# Designing a minibinder against a bacterial MmcQ/YjbR family protein

The target is a bacterial MmcQ/YjbR family DNA-binding protein.

Target sequence: MTADEFRNLALELPGAEERSHMDHPDFRVGGKIFATLGPGEEWGMVKLTPDQQATFVEAEPEAFEPVKGGWGLKGATRVNLDTAREPGVVRALDAAWRNTAPKSLIQKYDRR

Starting binder sequence: MKKLTKKELQEAEDKIKEKKFKALKDRFKELIKKYANNPKKAESLIKKLAKKAGLDPEDDIFFMEMAILFWIILNQ

Predicted complex (target, then binder):
């Protein structure tokens, strides 16, 4: 998928807003970052739990990869936009959003 | 006195964090390279340095930028 497709999927989540830090686009809910586009918008990154990361990497190892080091061990997960499939990316972004969004916002949207 | 919106307050906080991070970025890169075979030691030293500079290692901007640096330096 393209960077714009990744961006659009992130922004479809409830309360999601695009900002930037260090010239990298980021996607925030409740003022906190749940996903970002890497340098040059060449790849994505999602903030998952370690258990979620393991699940996504096992299911789609060509699309999701842990970052090396302690931040990768804490769940920072690279998204290879060239090989990532939309259903997997939608699930990863939803998981990252749920990890970050205020609980009241999650409950409000789950109850609709 | 002009009141800042929530968005303007967040932007101001982000710029302060960016300035602090940029001041230490080369030191962070050096630690990642020096301890490439021991990323946990690099992380420990980076967190210590960040705390001394007034950065919160659990901050979301710090987290994402460090993940980016680790990937760039240790991956292709």
């Amino acid at each position: 998928m393209t960077a714009d497709e990744f961006r659009n999927l992130a922004l479809e989540l409830p309360g999601a807003e695009e900002r930037s830090h260090m010239d990298h686009p980021d996607f925030r809910v409740g003022g906190k970052i749940f996903a970002t586009l890497g340098p040059g918008e060449e790849w994505g990154m999602v903030k998952l739990t370690p258990d979620q990361q393991a699940t996504f990497v096992e299911a789609e190892p060509e699309a999701f990869e842990p970052v090396k080091g302690g931040w990768g061990l804490k769940g920072a997960t690279r998204v290879n936009l060239d090989t990532a499939r939309e259903p997997g990316v939608v699930r990863a972004l939803d998981a990252a959003w749920r990890n970050t969004a205020p609980k009241s916002l999650i409950q409000k949207y789950d109850r609709r | 006195m002009k009141k800042l919106t929530k968005k303007e307050l967040q932007e101001a906080e982000d710029k302060i964090k960016e300035k602090k991070f940029k001041a230490l970025k080369d030191r962070f890169k050096e630690l990642i390279k020096k301890y490439a075979n021991n990323p946990k030691k690099a992380e420990s030293l980076i967190k210590k340095l960040a705390k001394k500079a007034g950065l919160d290692p659990e901050d979301d901007i710090f987290f994402m930028e460090m993940a980016i640096l680790f990937w760039i330096i240790l991956n292709q």

All structures and binding effects below are inferred by computation, not observed in experiments.

## Step 1: F to W at position 70

The binder's F70, in helix 3, rests against the target's G69 and W71. Basically, changing it to W pushes predicted binding nowhere, so F stays. Tryptophan keeps both contacts and reaches the target's K68, but the extra ring surface seems to add little.

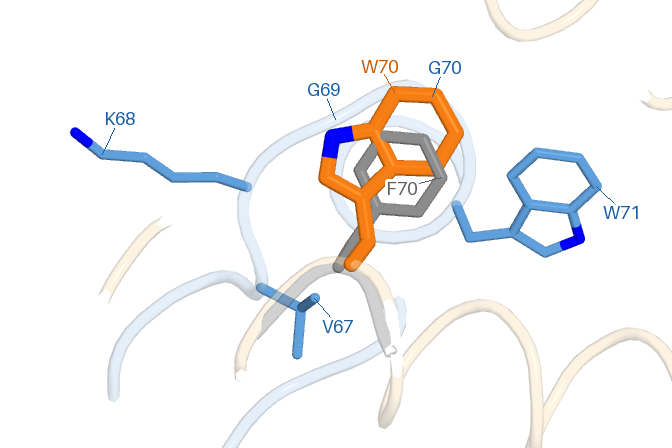
F to W at position 70 near the target's K68, G69 and W71, with the old side chain gray, the new one orange and target residues blue. Only one of the repeated predictions is pictured each time, with dashes for its possible hydrogen bonds; the text goes by what most predictions agree on, which may be fewer bonds.

## Step 2: F to H at position 70, N to L at position 75

The binder's F70 changes again, along with N75, which follows helix 3 and only grazes the target's E65 and K68. Introducing both mutations is expected to leave binding intact, and neither is kept. H70 touches only the target's W71, and L75 finds no lasting partner. Position 70 seems to accept rings of different sizes.

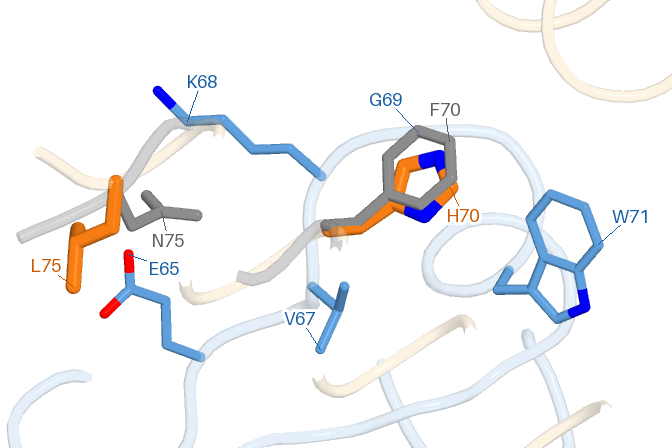
F to H at position 70 and N to L at position 75, with the target's E65, K68, G69 and W71.

## Step 3: E to Y at position 11

In helix 1, the binder's E11 lies against the target's R19 and forms a salt bridge with it. In the prediction, tyrosine appears to boost binding, and it joins the working design.

Y11 gives up the salt bridge and only brushes R19, so local contacts do not explain the gain. It may come from farther away, where the binder's L74 and N75 gain hydrogen bonds to the target's P66–K68 stretch.

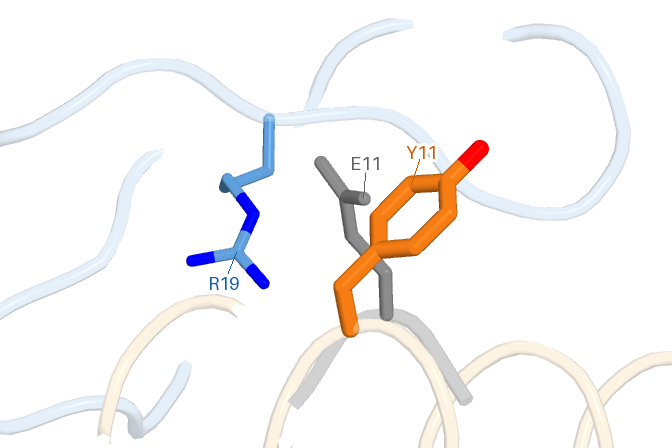
E to Y at position 11, beside the target's R19.

## Step 4: D to N at position 60, W to I at position 71

Both positions lie in helix 3. The binder's D60 touches the target's K32 and I33 and hydrogen-bonds to the I33 backbone, while the binder's W71 meets the target's W43, V67 and R78. The computed verdict on the pair is beneficial, and both are carried forward.

N60 makes the same contacts without a charge. I71 keeps the tryptophan's partners and adds the target's M45, so a compact side chain may sit better on this largely hydrophobic patch. Elsewhere, the binder's E18 gains a salt bridge to the target's R28. Neither mutation can be credited alone.

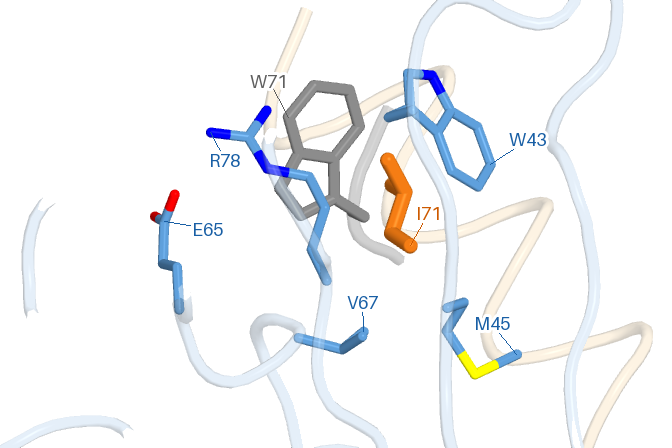
W to I at position 71, with the target's W43, M45, V67 and R78.

## Step 5: N to S at position 75

The binder's N75 now hydrogen-bonds to the target's E65 and leans on its K68. For this binder, serine greatly hinders predicted binding, and N stays.

S75 merely grazes the target's R78, and the distant salt bridge to its R28 disappears. Serine may be too short to replace the amide's hydrogen bond. That bond was absent going into step 2, which could explain why leucine was tolerated there.

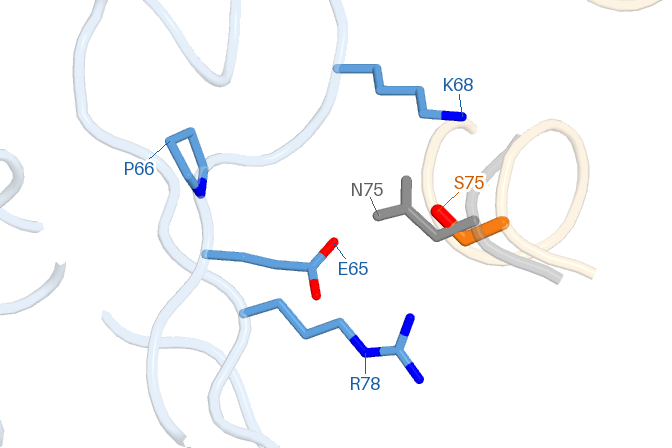
N to S at position 75, with the target's E65, K68 and R78.

## Step 6: E to D at position 18, F to L at position 21

The binder's E18 touches the target's H21 and M22 and pairs with its R28, while the binder's F21 also covers M22. Predicted affinity decreases relative to the working design, and both mutations are dropped.

Both new residues still touch the target's M22, and D18 hydrogen-bonds to its backbone, but D18 reaches neither H21 nor R28. Shorter side chains may cover this loop less well, though their effects cannot be separated.

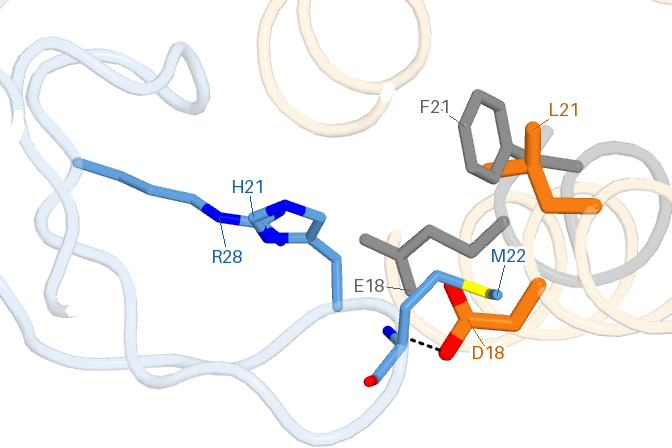
E to D at position 18 and F to L at position 21, with the target's H21, M22 and R28.

## Step 7: M to Y at position 66

The binder's M66, in helix 3, lies against the target's W71. Basically, tyrosine pushes modelled binding sharply downward, so M stays. Y66 touches the same tryptophan, but helix 1 loses polar links to the target's H21 and R28. A rigid ring may fit less well than flexible methionine and shift the binder.

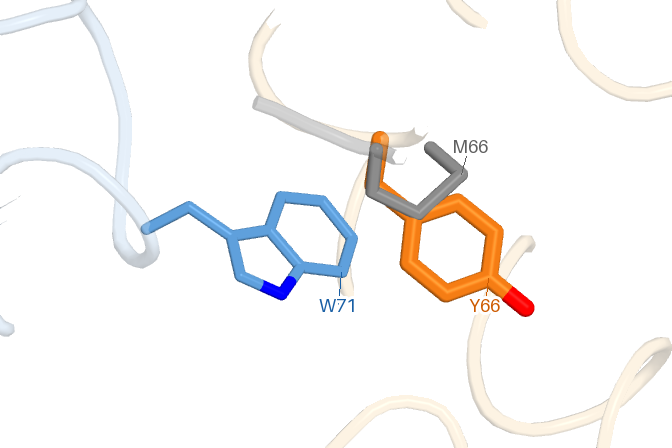
M to Y at position 66, beside the target's W71.

## Step 8: K to Q at position 22, E to F at position 43

The binder's K22 hydrogen-bonds to the backbone of the target's H21 and touches its M22. In helix 2, the binder's E43 hydrogen-bonds to the backbone of the target's G70 and touches its W71. Introducing both mutations is predicted to lower binding, and they are discarded.

Q22 and F43 still lie against the target, but both backbone hydrogen bonds are gone. Added hydrophobic surface apparently fails to compensate, though either mutation could be responsible.

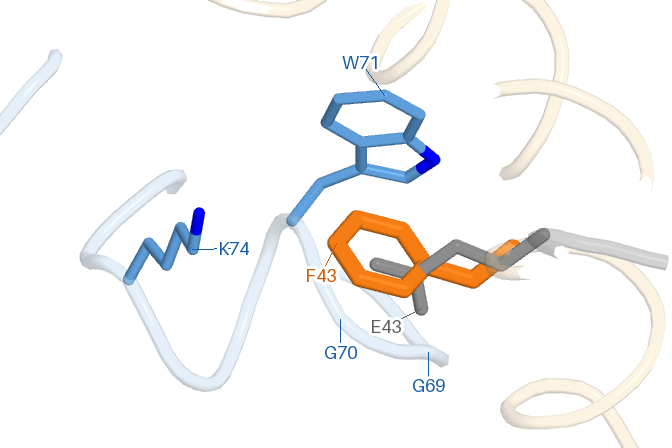
E to F at position 43, with the target's G69, G70, W71 and K74.

## Step 9: I to L at position 72

The binder's I72, in helix 3, touches the target's P39. In the model, leucine appears to compromise binding severely, so I stays. L72 keeps that contact and adds the target's W43, while distant salt bridges to its R28 and K74 vanish. The local contacts do not explain so large a drop.

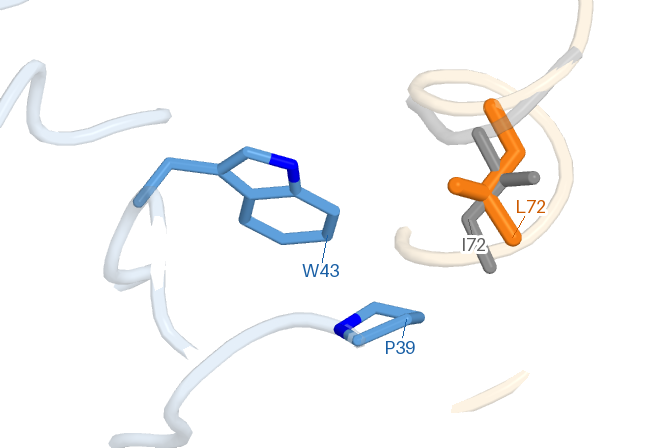
I to L at position 72, with the target's P39 and W43.

## Step 10: M to D at position 66, L to D at position 74

The binder's M66 touches the target's W71, while its L74 lies against the target's K68 and hydrogen-bonds to it through the backbone. The computed verdict is strongly detrimental, and the pair is rejected.

No reliable bound arrangement emerges, so new contacts cannot be read. Putting charges in place of hydrophobic side chains plausibly costs both packing and helix stability.

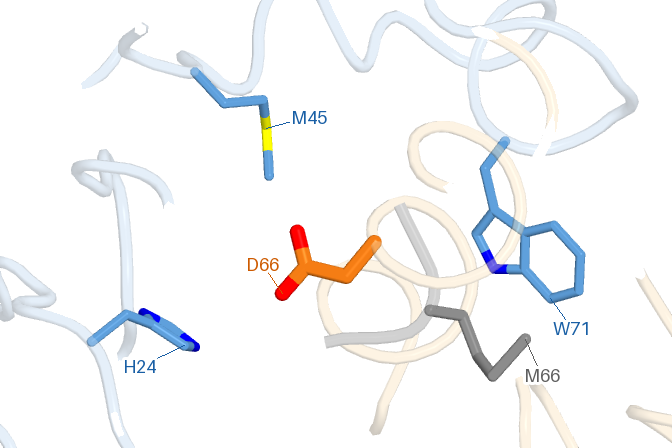
M to D at position 66, overlaid on the earlier design's pose, with the target's H24, M45 and W71.

## Step 11: K to R at position 47

The binder's K47, in helix 2, sits near another positive charge, the target's K74. For this binder, arginine markedly hinders predicted binding, and K stays. R47 retains the like-charge pairing, while the binder's E43 loses its hydrogen bond to the target's G70. The bulkier guanidinium group may disturb this edge without relieving the repulsion.

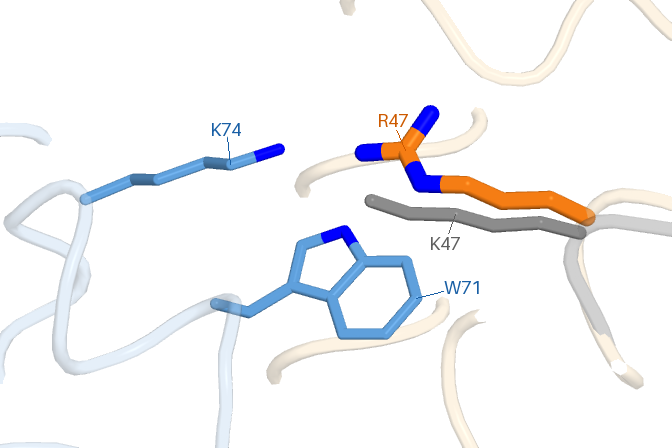
K to R at position 47, with the target's W71 and K74.

## Step 12: P to L at position 39

The binder's P39, in helix 2, makes only glancing contact with the target's G69. With leucine, predicted affinity increases over the working design, and the mutation is kept.

L39 reaches the target's K68, probably resting on the lysine's hydrocarbon stem, and removing proline may also relax the helix. The binder's K47 now touches the target's W71, and the binder's Q76 replaces N75 in hydrogen-bonding to the target's E65.

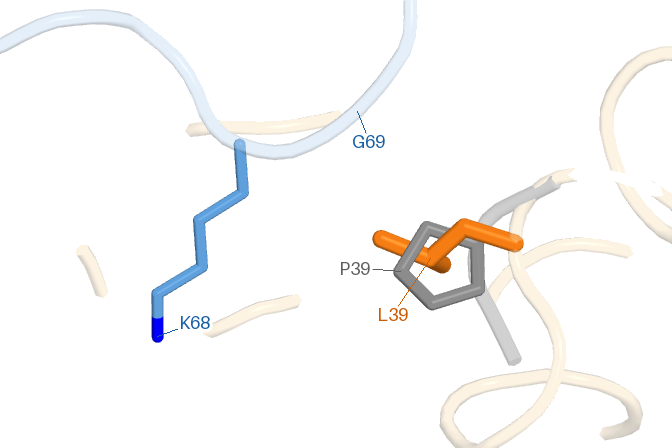
P to L at position 39, with the target's K68 and G69.

## Step 13: I to L at position 72

The mutation from step 9 returns, now with L39 in the binder and I72 still touching the target's P39. Basically, it pushes predicted binding nowhere, and I stays. Leucine again adds the target's W43, but this time the other contacts hold. The earlier penalty thus seems to depend on the surrounding design.

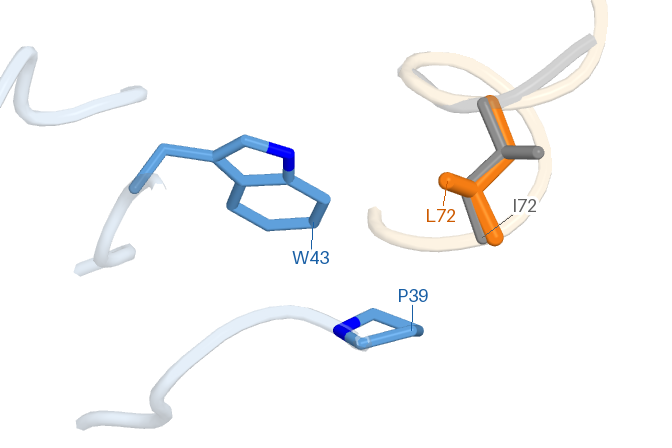
I to L at position 72, beside the target's P39 and W43.

## Step 14: E to Q at position 18

The binder's E18 touches the target's H21 and M22, hydrogen-bonds to H21 and forms a salt bridge with R28. Introducing glutamine is expected to leave binding intact, and E stays.

Q18 loses both polar interactions yet still lies against both loop residues. The salt bridge therefore looks dispensable here. Together with step 6, this hints that length matters more than charge.

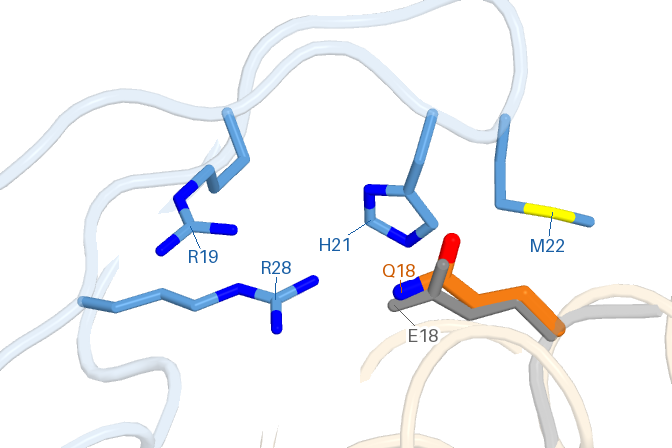
E to Q at position 18, with the target's H21, M22 and R28.

## Step 15: N to M at position 60, F to V at position 63

The binder's N60 touches the target's K32 and I33 and hydrogen-bonds to the I33 backbone. The binder's F63 nestles among the target's K47, W71, K74 and A76. In the prediction, the pair appears to compromise binding severely, and it is dropped.

The model finds no trustworthy placement for the binder. Methionine lacks the amide's hydrogen bonding and valine probably underfills the ring's pocket, so either could contribute.

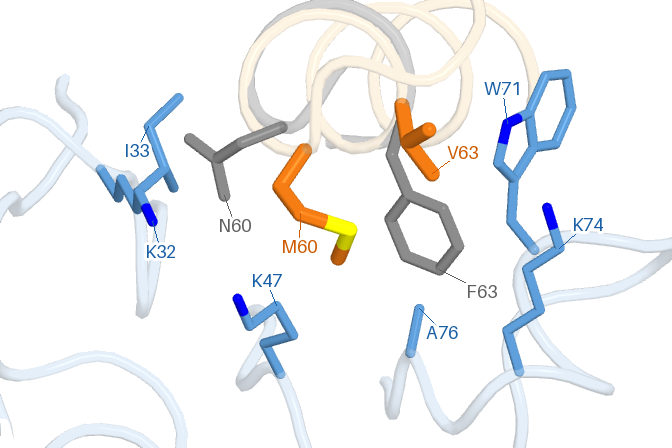
F to V at position 63 and N to M at position 60, with the target's K32, I33, K47, W71, K74 and A76.

## Step 16: A to L at position 67

The binder's A67, in the middle of helix 3, touches the target's M45. The computed verdict on leucine is strongly detrimental, so A stays.

L67 adds the target's V67, W71 and A76, but the binder's F63 loses the target's K74 and A76. The larger side chain probably crowds the ring out of its pocket, so extra contacts need not mean a better fit.

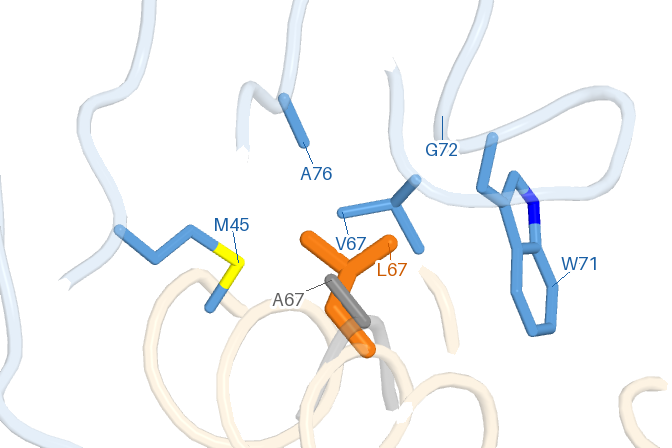
A to L at position 67, with the target's M45, V67, W71 and A76.

## The final design

The best design comes from step 12 and carries E to Y at position 11, P to L at position 39, D to N at position 60 and W to I at position 71. It is predicted to bind far better than the start, through a confidently modelled interface.

Final binder sequence: MKKLTKKELQYAEDKIKEKKFKALKDRFKELIKKYANNLKKAESLIKKLAKKAGLDPEDNIFFMEMAILFIIILNQ

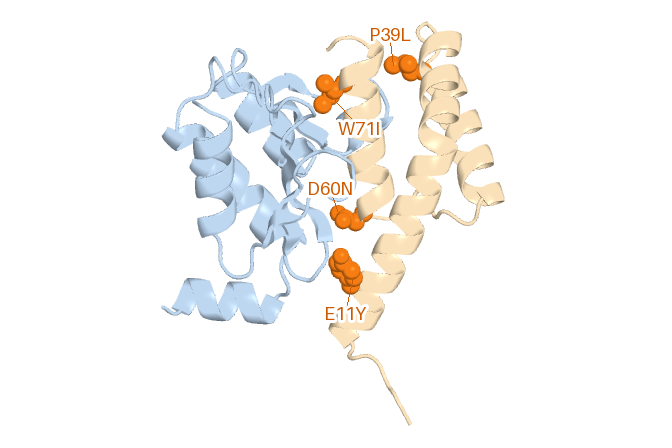
The whole final complex, with the target pale blue, the binder pale orange and side chains that differ from the start as orange spheres.

## What this target wants from a binder

The predictions favor a hydrophobic helix 3 laid across the target's I33, W43, M45, V67 and W71. On the binder, they favor an aromatic ring at 63, flexible methionine at 66, small alanine at 67, and the pairing of N60 with I71, though evidence for 60, 63 and 71 comes only from double mutations. The binder's M64 and I68 also sit in this core but were never varied. Position 70 tolerates different rings.

Around the core, the models favor the binder's Y11 near the target's R19, its L39 against the target's K68, and a long polar side chain at 18 against the target's H21 and M22. They also favor keeping the hydrogen-bonding groups of the binder's K22, E43 and tail.

The predictions argue against extra bulk at binder positions 47, 66 and 67, against aspartates at 66 and 74 together, and against serine at 75. Even a conservative swap, as at 72, needs rechecking whenever the rest of the binder changes.